The target was a GCN5-related N-acetyltransferase from Paraburkholderia.

Target sequence: MRVSVGCEDPCTQDAQLLLDECAATLALYSGDGGQSRFRLEEVCSARGAFVVARTRQGAPLGCGAFRRFDYGVAELMRIYCRRESGGAGQAILDMLETEAMTAGYRTLIAQTNDLNRRALAFFERHGFEQIEPVGASMHRANVLCFARDIAAQRDGDPAASKHADTDPAGRGESR

Starting binder sequence: MDKEEIRRIIIRILVRKAEEDGLDYSVEQRIKRILLRVLDFNELDDVTEKTLERMVENLVEYFKKKMKR

Folding the sequences together gives this model.
């Protein structure tokens, strides 16, 4: 199955259903502060992005977003896929990376609940490395933070981007 | 606990919470559909009834906040 990913308005019906499903996956964890920190205006701004993955027929499969976290740093949020197989998570991350690079970001970060094993495996698999807690997560014992450098992507590469875990507050954000 | 048991517990908790909070029936059904869909896509390991109660409570609060705008 071919998956396509594009930037979309997060206020559409499809996007809101995907975001509601993502919120439900996060509700299992006690990351209520992280759940309440998602603000549509930040991802709708020129400094953020929201993407949706779809089948060739247009059926929504998942979503992802980023917001500006700091100078040159974008934070991945709300990465969610309805089905685990089929490569939608990789495609969403690839599109978000492309959008972040185009917008001038040099680093992607993510935060995830330490019990969200799918999110941890996802970011580790995609070349993210664990970093010291950042921002508000410095006050939360159950949150792990991850980063990946995107400005150093060079031809002939080091394919250094093989491992990552992330997400800011839950499993749904990991895919 | 297996998936079918988890579904029954979650539905019971949601119905109780909806009555306590006075949720409109259409909102309750919307939350139910979302919860059931997410359970179909995910494995929930090491959950207890208290953990599931927290999950339902968090999601109900999410929808209340979203509907206030």

None of these binders was made or assayed, so every structure and binding effect described here is a prediction.

## Variant 1: positions 37 and 54

Changing binder Arg37 to Thr and Arg54 to Asn lowered predicted affinity relative to the starting parent sequence. Arg37, in helix 2, had formed a salt bridge with target Glu21, whereas the short, neutral threonine only grazed target Arg83. Asn54, in helix 3, lost a faint contact with target Ala27, and the binder shifted. The missing salt bridge was a plausible cause.

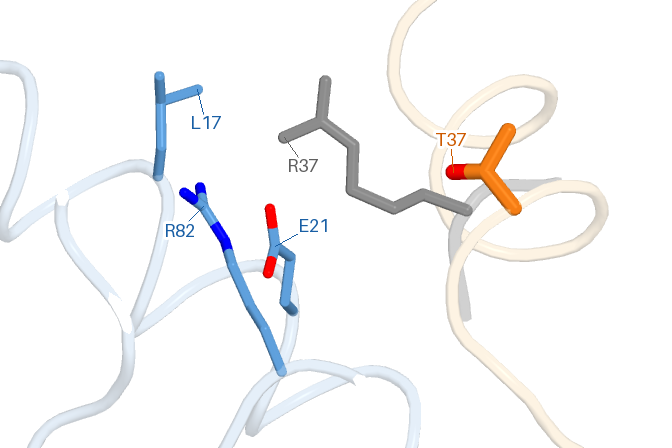
Binder Arg37 to Thr near target Leu17, Glu21 and Arg82, with the old side chain gray, the new one orange and target residues blue. These views use one predicted model apiece and draw its polar contacts as dashes; the description keeps to bonds found in a majority of the models.

## Variant 2: positions 37 and 54

With Arg37 to Ala and Arg54 to Glu, predicted binding was much weaker. Alanine still touched target Glu21 but could not pair with its charge, and Glu54 only brushed target Ala27 and Ser30. Binder Tyr62 also stopped resting against target Asp20. Replacing two positive charges with a neutral and a negative one may have been a poor match for this acidic stretch of target helix.

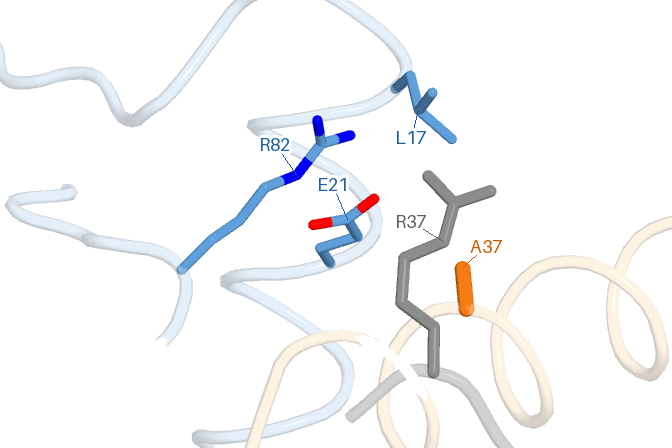
Binder Arg37 to Ala, with target Leu17, Glu21 and Arg82.

## Variant 3: positions 54 and 62

The calculation strongly disfavored Arg54 to Glu combined with Tyr62 to Gln, and could not place the binder reliably. In the parent sequence, Tyr62 on helix 3 had hydrogen-bonded to target Asp20 while lying against Asp20 and Ala23. Glutamine can donate a hydrogen bond but lacks the ring's reach and flat surface. That loss may have mattered, although Glu54 could also have contributed.

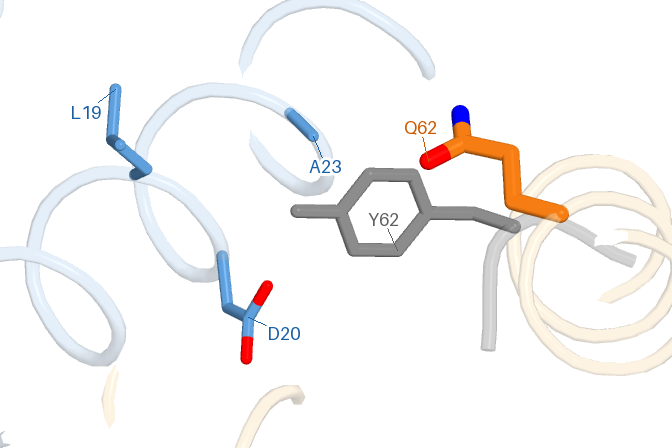
Binder Tyr62 to Gln, with target Leu19, Asp20 and Ala23.

## Variant 4: positions 59 and 66

A variant carrying Leu59 to Gln and Lys66 to Arg, both in helix 3, was predicted to bind more weakly. Arginine preserved the lysine's hydrogen bond to target Gln16 and salt bridge to Asp20. Glutamine, like leucine, lay against target Ala24. The contacts showed no clear loss, but a polar amide was probably a poorer partner for alanine's methyl group.

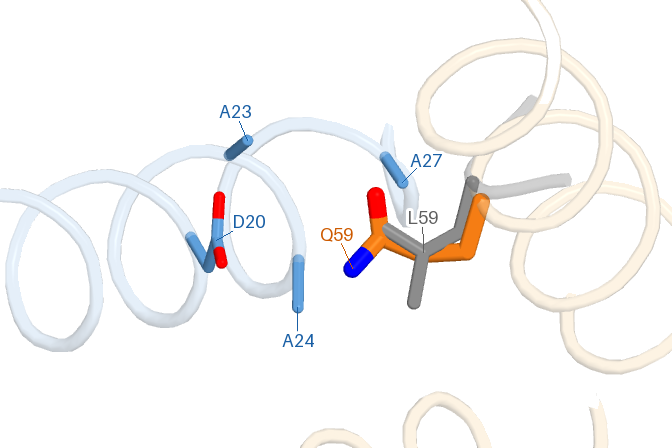
Binder Leu59 to Gln, with target Asp20, Ala23, Ala24 and Ala27.

## Variant 5: positions 37 and 55

Predicted affinity fell sharply with Arg37 to Met and Met55 to Phe. Methionine reached target Glu21 but offered no salt bridge. Phe55, in helix 3, kept the contacts with target Ala27 and Leu28, yet the binder moved and its Val38 came away from Glu21. A long side chain without charge seemed insufficient at 37, though the bulkier ring may have shared the blame.

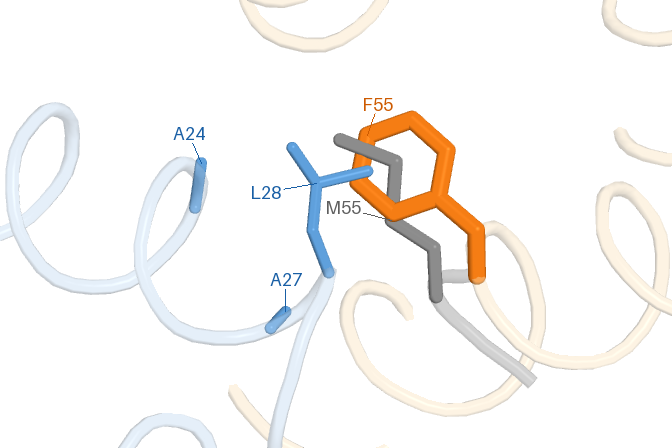
Binder Met55 to Phe, with target Ala24, Ala27 and Leu28.

## Variant 6: positions 42 and 55

Asn42 to Leu together with Met55 to Asp was disfavored by the calculation. Asn42, in the loop after helix 2, had hydrogen-bonded to target Arg118 and Arg171. As the binder shifted, leucine settled against target Thr25, Leu28 and Tyr29 instead. Asp55 remained beside target Ala27 and Leu28, where shielding a charge from water with nonpolar groups was likely to be costly.

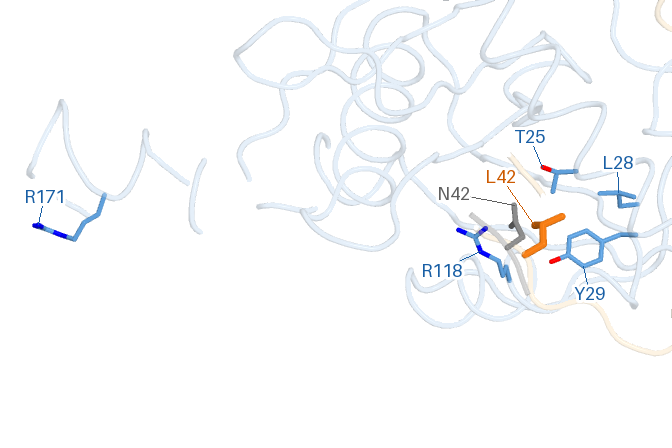
Binder Asn42 to Leu, with target Thr25, Leu28, Tyr29, Arg118 and Arg171.

## Variant 7: positions 37 and 65

With Arg37 to Lys and Lys65 to Ile, predicted binding was stronger. Lysine lay against target Leu17 and Glu21. It lacked arginine's salt bridge, but kept a positive charge near the acidic patch and avoided the close approach to target Arg82, which may have eased repulsion. Binder Asp46 also gained a salt bridge with target Arg117. Position 65, in helix 3, made no lasting target contact with either residue, and its share of the gain was unknown. Both edits entered the parent sequence.

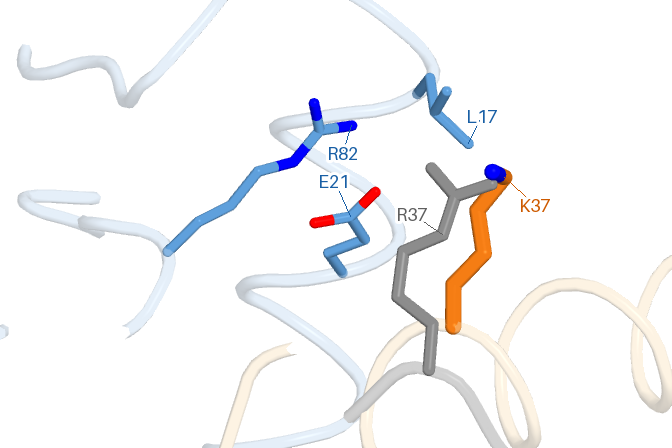
Binder Arg37 to Lys, with target Leu17, Glu21 and Arg82.

## Variant 8: positions 43 and 63

Glu43 to Asp and Phe63 to His gave a lower predicted affinity than the new parent sequence. In the binder's loop, the shorter acid switched its salt bridge from target Arg83 to Arg117, and binder Asp46 lost its own pairing with Arg117. On helix 3, histidine only skimmed target Asp20, which phenylalanine had pressed against. Either the rearranged charges or the looser fit could have been responsible.

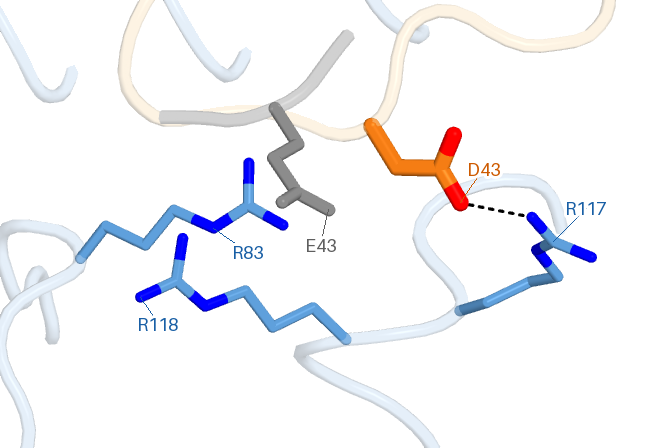
Binder Glu43 to Asp, with target Arg83, Arg117 and Arg118.

## Variant 9: positions 37 and 42

Combining Lys37 to Arg with Asn42 to Asp weakened predicted binding. Arginine recovered the salt bridge to target Glu21, but left Leu17 and again came close to the positive Arg82. Asp42 lost the asparagine's hydrogen bond to target Arg118 and found no stable partner, despite its complementary charge. The link from binder Asp46 to target Arg117 disappeared too. Restoring the Glu21 bridge was not enough to offset these changes.

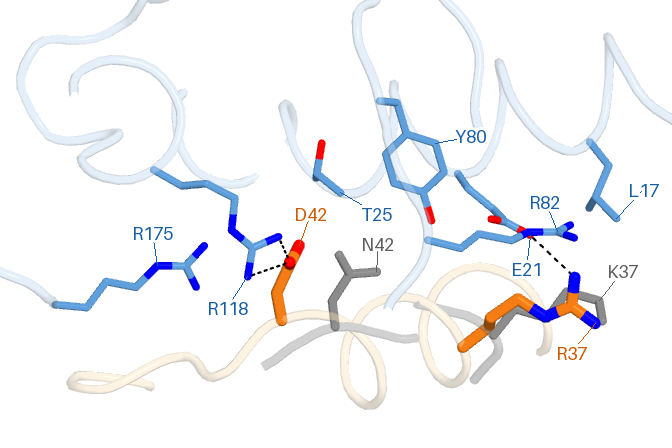
Binder Lys37 to Arg and Asn42 to Asp, with target Leu17, Glu21, Thr25, Tyr80, Arg82, Arg118 and Arg175.

## Variant 10: positions 34 and 62

The variant with Ile34 to Glu and Tyr62 to Leu was predicted to bind far more weakly, and its position on the target was uncertain. Ile34, in helix 2, had rested against target Asp20 and Glu21, so a glutamate there would be expected to repel both. Leucine could not supply the tyrosine's hydrogen bond to Asp20. Both edits plausibly undermined recognition of the same acidic patch.

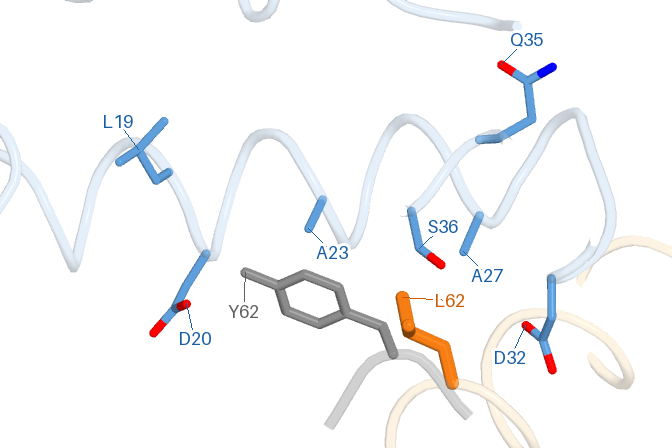
Binder Tyr62 to Leu, with target Leu19, Asp20, Ala23, Ala27, Asp32, Gln35 and Ser36.

## Variant 11: positions 55 and 58

Met55 to Phe with Asn58 to Gly left predicted affinity essentially unchanged. The ring added target Ala24 to the existing contacts with Ala27 and Leu28. Glycine gave up the asparagine's hydrogen bonds to the backbone of target Ala27 and Ser30, keeping only light contact nearby. Wider nonpolar contact may have balanced that loss, or glycine may have made room for the ring. Neither edit was retained.

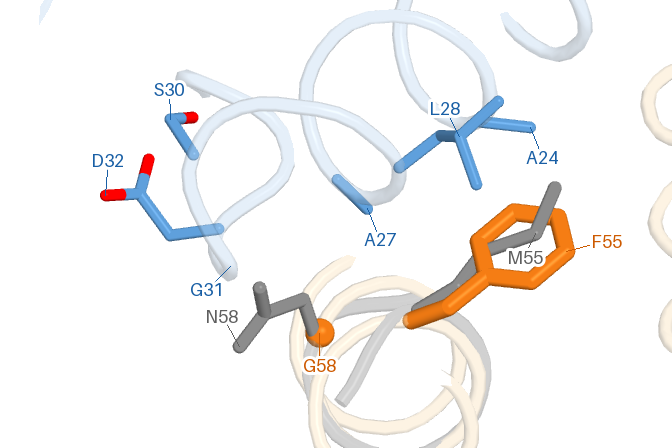
Binder Asn58 to Gly and Met55 to Phe, with target Ala24, Ala27, Leu28, Ser30, Gly31 and Asp32.

## Variant 12: positions 38 and 66

Val38 to Asn and Lys66 to Phe were heavily disfavored by the calculation, which found no dependable binding arrangement. Val38, in helix 2, had fitted against target Glu21, Ala24 and Thr25, where a polar amide would probably be harder to bury. Phenylalanine could reproduce neither the lysine's hydrogen bond to target Gln16 nor its salt bridge to Asp20. The two effects could not be separated.

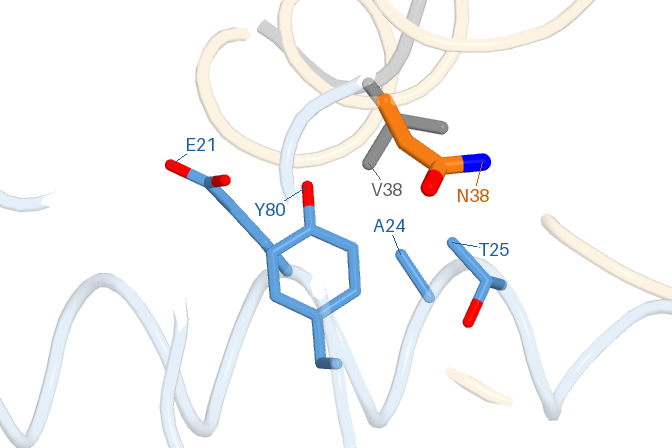
Binder Val38 to Asn, with the variant laid onto the parent sequence's pose beside target Glu21, Ala24, Thr25 and Tyr80.

## Variant 13: positions 62 and 63

For Tyr62 to Phe with Phe63 to Met, predicted affinity was much lower. Phe62 still touched target Ala23 and Gln35 but, lacking the hydroxyl, lost its hydrogen bond and contact with Asp20. Met63 made no persistent target contact, whereas the original ring had also leaned on Asp20. Withdrawing both residues from that aspartate probably explained the drop.

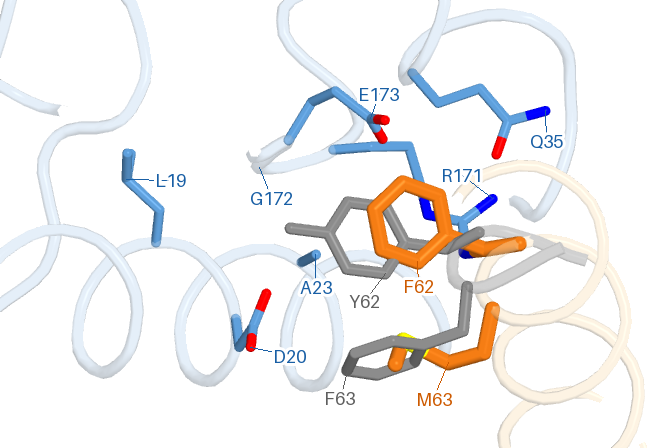
Binder Tyr62 to Phe and Phe63 to Met, with target Leu19, Asp20, Ala23, Gln35, Arg171, Gly172 and Glu173.

## Variant 14: positions 42 and 55

After Asn42 to Phe and Met55 to Ile, the binder was predicted to bind about as tightly as before. Phe42 exchanged the hydrogen bond to target Arg118 for contact with Thr25, which binder Phe41 now also touched. Ile55 kept target Leu28 but no longer reached Ala27. The new packing may have made up for these losses, and the parent sequence stayed as it was.

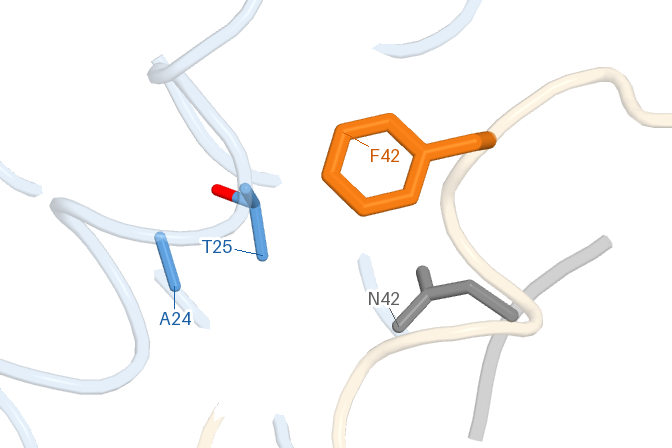
Binder Asn42 to Phe, with the old binder laid onto the new pose beside target Ala24 and Thr25.

## Variant 15: positions 40 and 67

Asp40 to Trp with Met67 to Leu was favored by the calculation. Neither original residue had consistently touched the target. Trp40, in helix 2, only grazed target Arg83, and Leu67, in helix 3, stayed clear. Elsewhere, binder Arg54 gained a hydrogen bond to the backbone of target Leu28. Direct contacts explained little, so the benefit may have come through the binder's own structure or its reduced negative charge. Both edits were carried into the parent sequence.

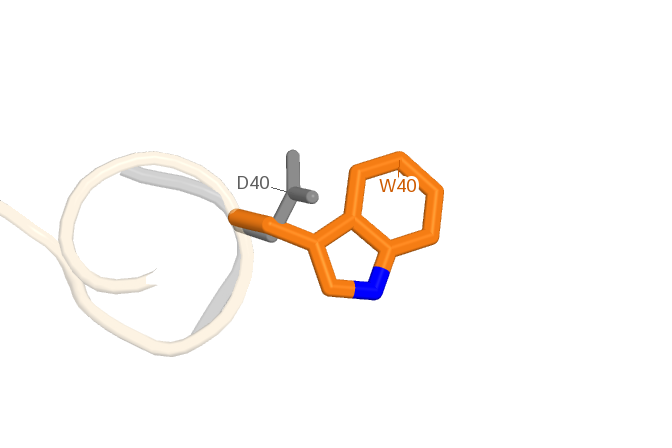
Binder Asp40 to Trp, with no target residue close enough to be drawn.

## Variant 16: positions 41 and 43

Predicted binding became far weaker with Phe41 to Gln and Glu43 to Asp. Phe41, at the end of helix 2, had lain against target Arg82 and made a backbone hydrogen bond with Arg83. Glutamine touched both arginines and hydrogen-bonded to target Tyr80 and the Arg83 backbone, while Asp43 lost the glutamate's salt bridge to Arg83. The new polar contacts apparently could not replace an aromatic ring beside arginine and the longer acid's reach.

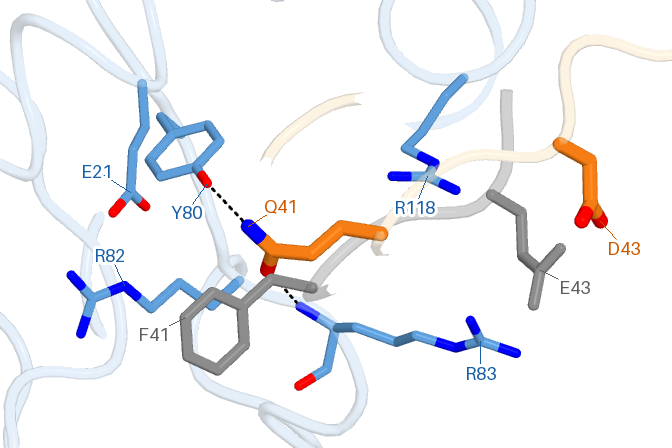
Binder Phe41 to Gln and Glu43 to Asp, with target Glu21, Tyr80, Arg82, Arg83 and Arg118.

## Variant 17: positions 55 and 61

Met55 to Phe paired with Glu61 to Asp produced a large drop in predicted affinity. Methionine had spanned target Ala24, Ala27 and Leu28, but the ring reached only Leu28, and binder Arg54 lost its hydrogen bond to that residue's backbone. Position 61 remained away from the target, although aspartate may have destabilized helix 3. Since Phe55 had been tolerated alongside Gly58, its fit probably depended on its neighbors.

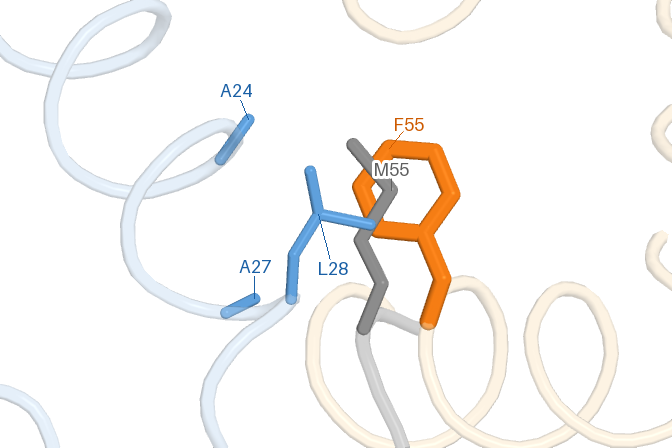
Binder Met55 to Phe, with target Ala24, Ala27 and Leu28.

## What the predictions favored

The best design was variant 15, carrying Arg37 to Lys, Asp40 to Trp, Lys65 to Ile and Met67 to Leu. It was predicted to bind much more tightly than the starting binder, with a confidently modelled interface.

Final binder sequence: MDKEEIRRIIIRILVRKAEEDGLDYSVEQRIKRILLKVLWFNELDDVTEKTLERMVENLVEYFKIKLKR

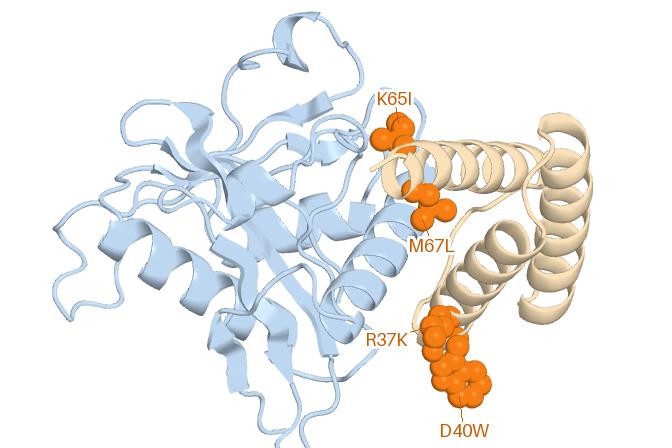
The final complex, with the target pale blue, the binder pale orange and side chains that differ from the start shown as orange spheres.

Because edits came in pairs, preferences at single positions remained inferences. The predictions favored surrounding target Asp20 with positive charges at binder positions 30 and 66, a tyrosine hydroxyl at 62, and nonpolar support from Ile34 and Phe63. Beside target Glu21, position 37 did best with a positive side chain, with lysine apparently suiting the nearby Leu17 and Arg82 better than arginine.

Further along the target helix, Ala24, Thr25, Ala27 and Leu28 were best matched by nonpolar binder residues: Val38, Leu59 and a flexible Met55. Binder Arg54 and Asn58 added hydrogen bonds to the target backbone. The target's arginines were met by an aromatic Phe41 at Arg82 and by acidic loop residues, with Glu43 pairing with Arg83, Asp45 with Arg118 and Asp46 with Arg117.

The calculation disfavored variants that removed the charge at binder position 37, replaced Tyr62, Phe63 or Phe41, shortened Glu43, put an acid at 34 or 54, or placed polar side chains against the target's nonpolar patch. Both predicted gains included hydrophobic edits at the margin of the interface or beyond it, and both left the binder's contacts around target Asp20 in place.